Side-chain replacements in a minibinder against phenylalanine--tRNA ligase

The target is phenylalanine--tRNA ligase from Bilateria, possibly just one domain of it.

Target sequence: MKRTTKEKDKPLSKYPAVINDISFWLPSENYTENDFYDLVRTIGGDLVEKVDLIDKFEHPKTHKTSHCYRITYRHMERTLSQSEVRRVHQAVQEAAVRLLAVEGRF

Starting minibinder: SEEEEALEDRVDEFLFGKKGLLPAEVRQMSFEEALARVLKHMPDISEEEKGFVKDYFEKLYDAIMAQRPQ

The two are predicted to dock like this:
Amino acid sequence: MKRTTKEKDKPLSKYPAVINDISFWLPSENYTENDFYDLVRTIGGDLVEKVDLIDKFEHPKTHKTSHCYRITYRHMERTLSQSEVRRVHQAVQEAAVRLLAVEGRF
Amino acid sequence: SEEEEALEDRVDEFLFGKKGLLPAEVRQMSFEEALARVLKHMPDISEEEKGFVKDYFEKLYDAIMAQRPQ
């Protein structure tokens, strides 16, 4: 399920979006998509417009599952620089490994 | 056998390790194109081992193609 905001109908920003994908293998237990969505919102705050799960793959032998999420970074009041988006995206990557025990493909 | 498992592990590392191809990338390739990429990564194996690698990779390729996003 795509994450929707709690405050539906926020106006669309006139500032450009910056799209970044993140892929990783899930841990064997205790992973939920909502934990990842919450992590991204906590770290990204107002910079995150939405997070979409865009791909899943289950290995047929090991049964490990990978997910790929697309994070749309956009601010309502200004253009984001690539360097600040990179810093936030890297923080998301690092936290996913540390807090959610994923195996990064990055 | 241990030798066959080692070959499977090498294929898995090439495809699914940190530098591996994403499923979306594989879906854009024919089986032959994708297999060629795998075999190029494994230039040291015998013709007999190439046959085994092809059979194993076919299972992975079929799984990737069958699990395409809706």

Every structure and every effect on binding described here is predicted by computation rather than measured.

The first candidate makes A63S and Q67E in the binder's fourth helix, and ranks lower than the starting design, our initial template. A63 rests against target P60, while Q67 lies along target F57 and E58 and hydrogen-bonds to the E58 backbone. The candidate has no reliable placement on the target. A negative charge beside E58 could be responsible, but the two replacements cannot be separated.

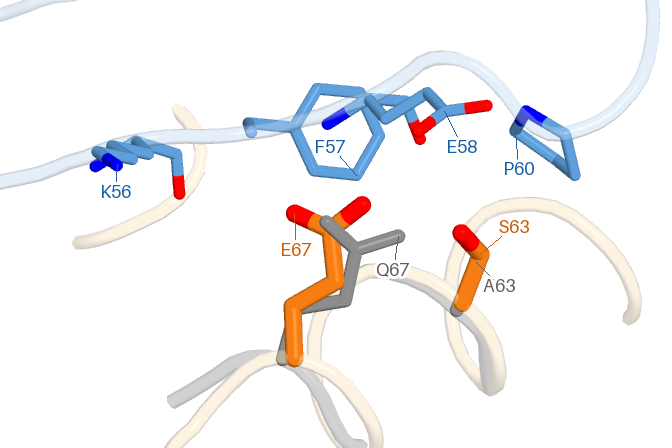
Q67E and A63S laid onto the template's pose near target K56, F57, E58 and P60, with old side chains gray, new ones orange and target residues blue. Each close-up shows one of several predicted models, with close polar atoms joined by dashes; the description keeps to bonds found in a majority of the models.

E8V, in the first helix, is predicted to be harmless, with no gain either. Glutamate forms a salt bridge with target K61, whereas valine only grazes that lysine, so the bridge seems dispensable. The template stays.

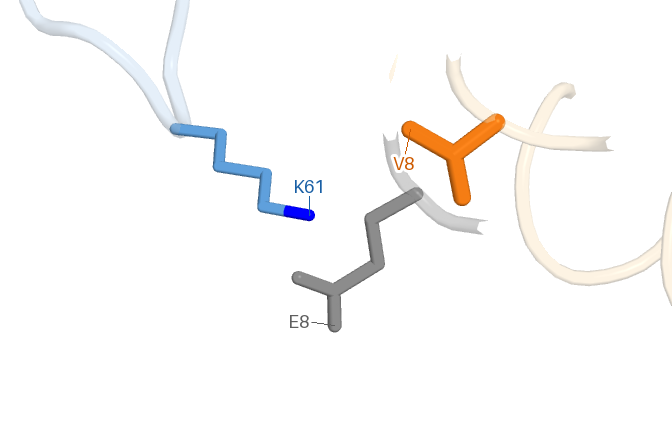
E8V beside target K61.

With L22Q and Q67I, the design comes out behind in the prediction and cannot be docked with confidence. Binder L22, in a loop, only brushes target S23 and R105. Isoleucine at 67 cannot make glutamine's hydrogen bond to the target backbone, a plausible but unisolated cause.

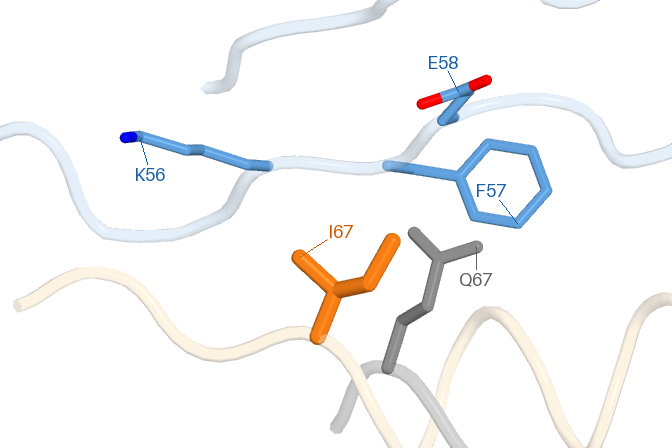
Q67I near target K56, F57 and E58.

Pairing E8D with D12T leaves the ranking about level, and the template is kept. The shorter D8 no longer reaches target K61, and T12 gives up aspartate's hydrogen bond to target H59. Binder F16 and Q67 also lose contact with target F57 and E58, respectively. In this pose, the first helix's polar contacts apparently count for little.

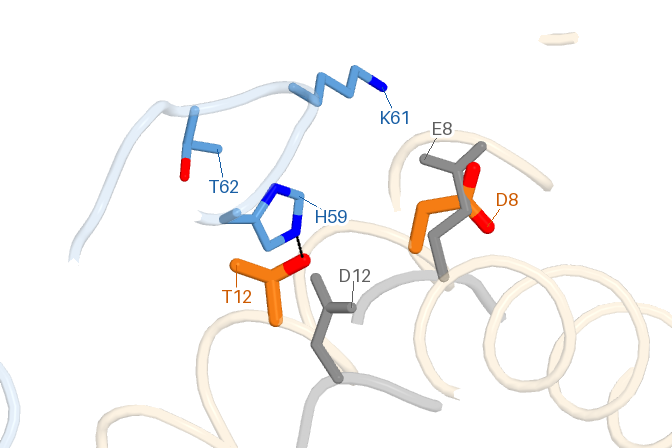
D12T and E8D near target H59, K61 and T62.

L22T with V26I is predicted to be helpful, and this candidate becomes the template. The compact threonine settles against target S23, which leucine hardly reached, while position 26, in the second helix, stays clear of the target. Binder A24 now meets target D55 and binder R27 hydrogen-bonds to the backbone of target K56, although binder F16 leaves target F57. The second helix may sit better, but neither replacement can take the credit alone.

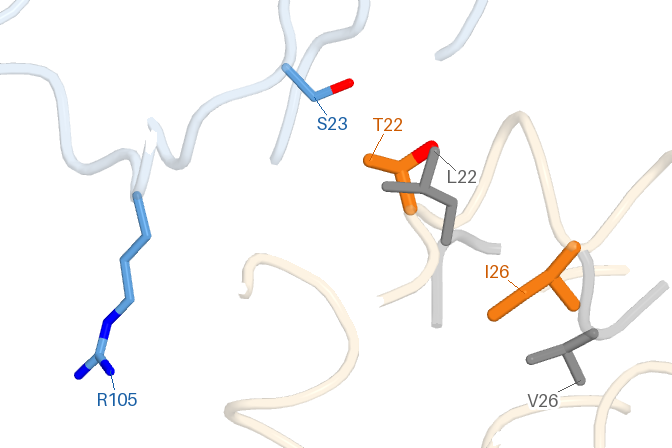
L22T and V26I, with target S23 and R105.

L60N together with Q67K is expected to give a much weaker binder. In the template, L60 covers target H59 and P60, and Q67 holds the F57 and E58 stretch. No dependable pose remains, perhaps because asparagine removes a nonpolar surface while lysine is a poor stand-in for the glutamine amide.

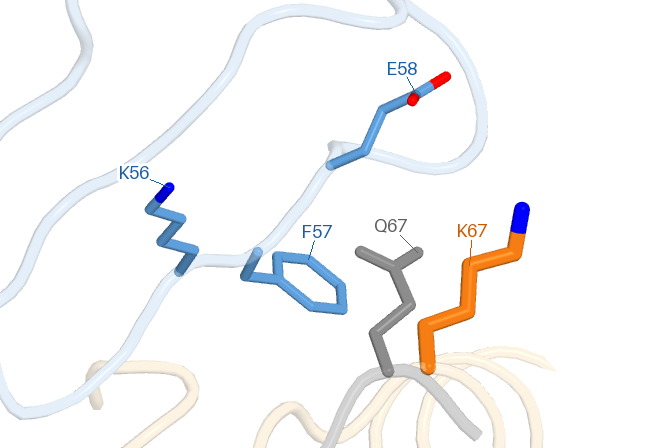
Q67K near target K56, F57 and E58.

D12E, which lengthens the binder's side chain by one methylene, ranks lower. Glutamate keeps both the hydrogen bond and the packing with target H59, and binder F16 regains target F57, but binder E8 loses its bridge to target K61. Since that bridge looked dispensable earlier, the contacts do not really explain the drop.

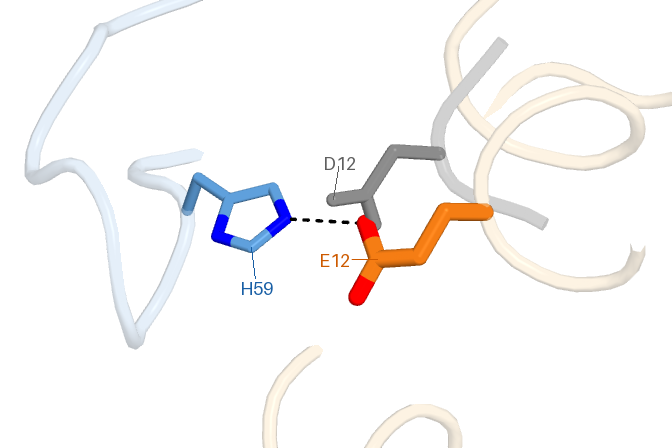
D12E beside target H59.

R10Q, also in the first helix, is predicted to be harmful. Neither side chain touches the target steadily, and the only change at the interface is that binder F16 returns to target F57. The cause is not evident from the contacts.

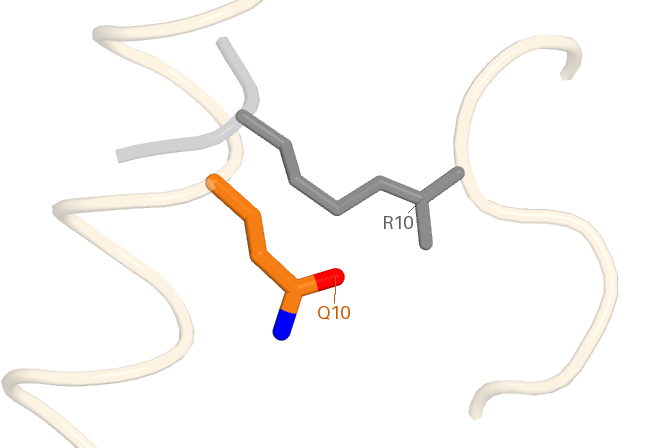
R10Q, with no target residue close enough to be drawn.

The candidate carrying R27Y, in the second helix, comes out far ahead in the prediction and takes over as the template. Arginine made a salt bridge with target D55 and a hydrogen bond to the K56 backbone; tyrosine lies against D55 and hydrogen-bonds to it. The whole pose shifts. Binder D12 leaves target H59 and takes over the K61 bridge from binder E8, while binder L15 and F16 gain hydrogen bonds, involving backbone, with target R105 and W25, respectively. The stiffer aromatic side chain probably favors a better seating of the whole binder, which outweighs the lost ion pair.

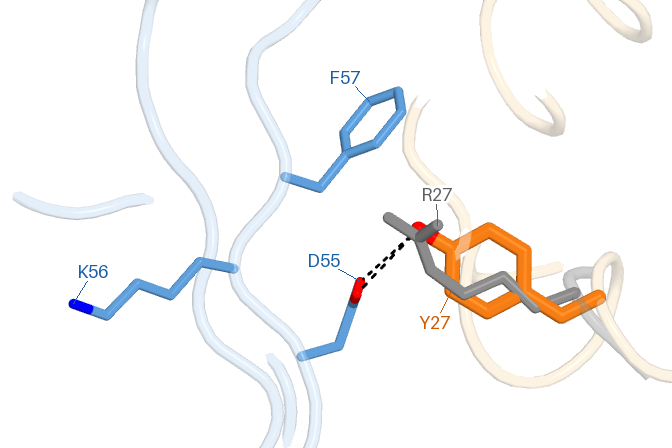
R27Y near target D55, K56 and F57.

T22D combined with G51P ranks lower. In the shifted pose T22 only skims target S23 and R105, and aspartate adds a hydrogen bond to the former and a salt bridge to the latter. However, binder L21 loses its backbone hydrogen bond to R105. Position 51 is away from the target, but a proline could distort the fourth helix, so the aspartate is not necessarily at fault.

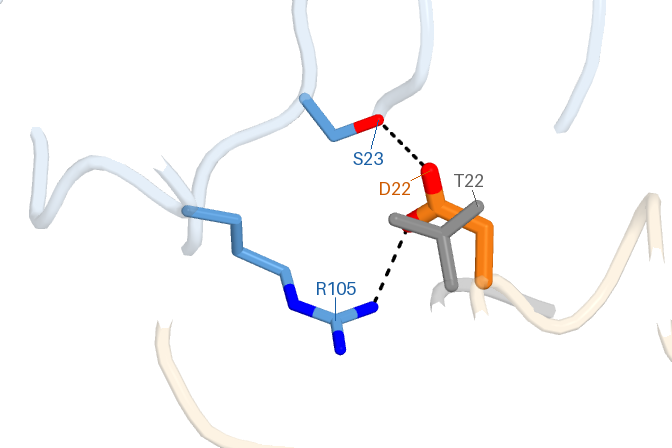
T22D with target S23 and R105.

For D12S with I64E, the expectation is a far weaker binder, with no trustworthy pose. Serine cannot keep the salt bridge to target K61, and glutamate puts a charge where binder I64 presses against the ring of target F57. Either could contribute, though burying a carboxylate against a phenyl ring looks especially costly.

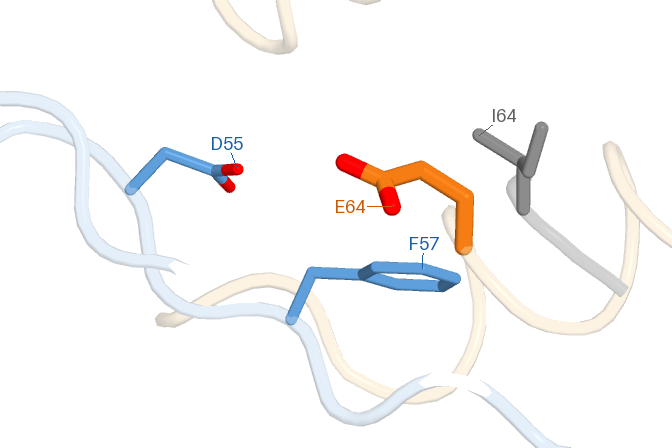
I64E near target D55 and F57.

I64V on its own comes out behind in the prediction. Valine still touches target F57 but is one carbon smaller, which suggests that this spot needs enough bulk as well as nonpolar character.

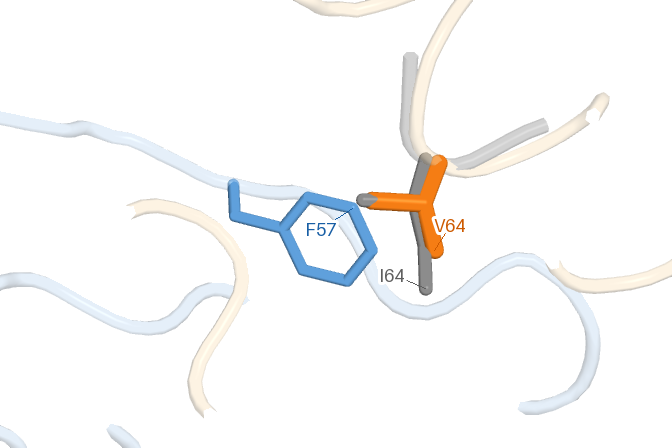
I64V beside target F57.

K18N, in the loop after the first helix, is predicted to be very harmful. Both residues make the same backbone-to-backbone hydrogen bond with target F106, so the contacts leave this unexplained. Lysine's charge or its influence on the loop's shape may matter.

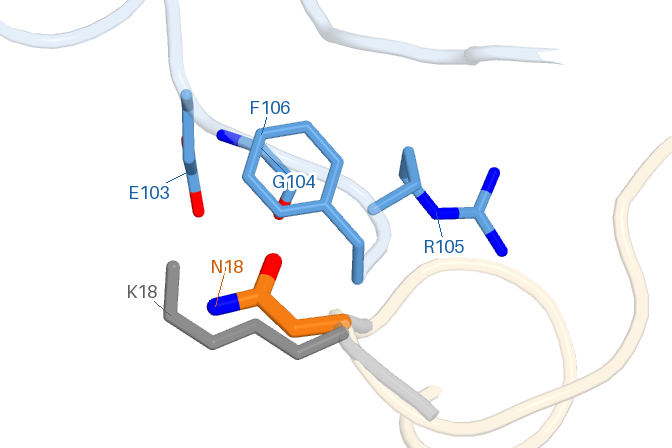
K18N near target E103, G104, R105 and F106.

Making Y27F and L60E together gives a candidate that ranks far lower and finds no convincing position on the target. Phenylalanine lacks the hydroxyl for hydrogen bonding to target D55, and glutamate brings a charge to a binder position that lightly touches target P60. The pair does not tell us how much the hydroxyl alone is worth.

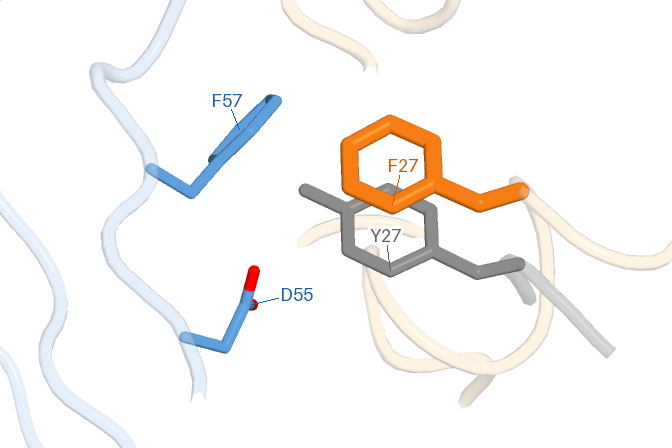
Y27F near target D55 and F57.

P69E, in the binder's tail, falls far behind in the prediction. Proline makes only glancing contact with target I54 and D55, and glutamate makes none that persists. That is little to account for so large an effect; repulsion from D55 or a looser tail are possibilities.

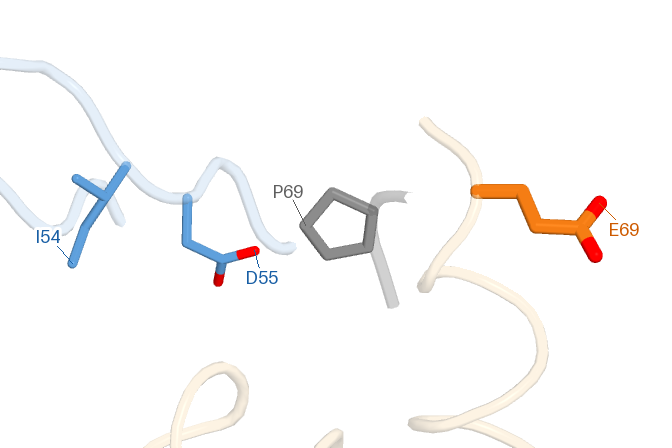
P69E near target I54 and D55.

The loop replacement G17Y is expected to weaken binding greatly. The tyrosine spreads over target W25, E103, G104 and R105 and hydrogen-bonds to W25 and E103, but the backbone hydrogen bonds from binder positions 17 and 21 to R105 disappear. Binder F16 loses target P60 as binder L60 gains it, and the first helix reverts to its earlier contacts with target H59 and K61. Glycine probably permits a loop shape worth more than the new side-chain contacts.

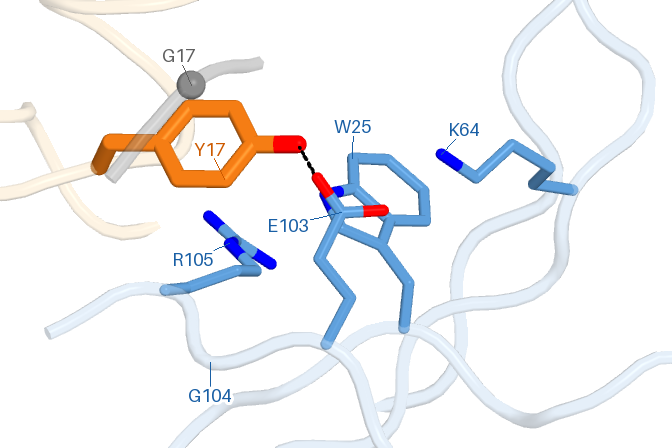
G17Y among target W25, K64, E103, G104 and R105.

A24V, in the second helix, ranks higher and is adopted as the template. Alanine scarcely reaches target I54, D55 and C68, whereas valine fits against all of them. Its extra methyl groups seem to fill spare room on the target's strands without disturbing the other contacts.

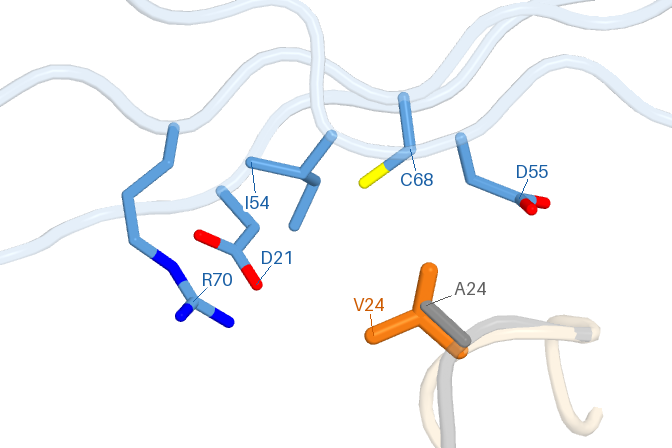
A24V near target D21, I54, D55, C68 and R70.

F16E with Y27W is predicted to be very harmful, and the pose becomes uncertain. Binder F16 nestles among target W25, F57, H59 and P60, a cluster of rings poorly suited to a carboxylate. Tryptophan at 27 is bulkier than tyrosine and lacks its hydroxyl for target D55. Either replacement might be enough to unseat the binder.

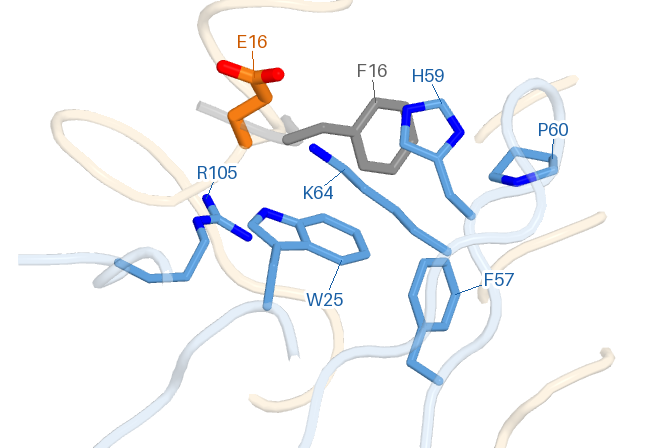
F16E laid onto the template's pose near target W25, F57, H59, P60, K64 and R105.

The best design carries L22T, A24V, V26I and R27Y. It ranks far higher than the starting design, and its interface is predicted with confidence.

Its sequence: SEEEEALEDRVDEFLFGKKGLTPVEIYQMSFEEALARVLKHMPDISEEEKGFVKDYFEKLYDAIMAQRPQ

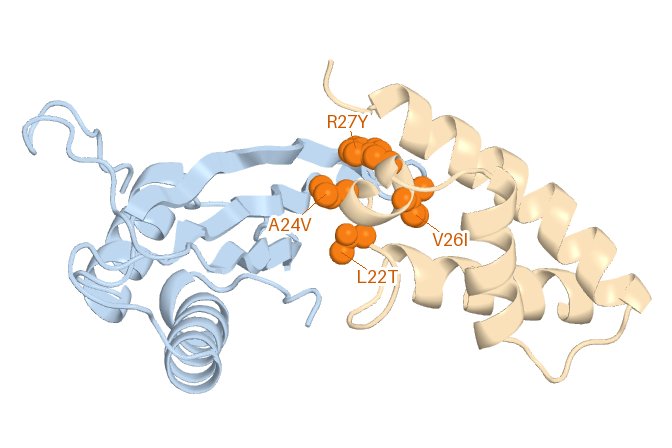
The whole final complex, with the target pale blue, the binder pale orange and the side chains that differ from the start as orange spheres.

The predictions favor a binder that covers the target's exposed rings and strands with well-fitted nonpolar side chains. Binder F16 occupies the patch formed by target W25, F57, H59 and P60, while binder P23, I64 and Q67 surround F57, with isoleucine preferred to valine at 64. Valine at binder position 24 fills the space by target I54 and C68, and tyrosine at 27 suits target D55 far better than arginine. Q67 also hydrogen-bonds to the target E58 backbone and is worth keeping, though it was only ever replaced alongside another residue.

The predictions also favor an undisturbed loop, with binder L15, G17 and L21 making backbone hydrogen bonds to target R105 and binder K18 pairing with target F106. Target K61 is met by a salt bridge from binder D12 and a hydrogen bond from binder Y56, although the first helix tolerated losing polar contacts in the earlier pose. The changes to avoid are a bulky residue at binder position 17, the substitutions tried at R10, K18 and P69, glutamate at 12, and probably charged or polar side chains at 16, 60 and 64. Extra contacts are no guarantee of better predicted binding when they come at the expense of the loop's backbone hydrogen bonds.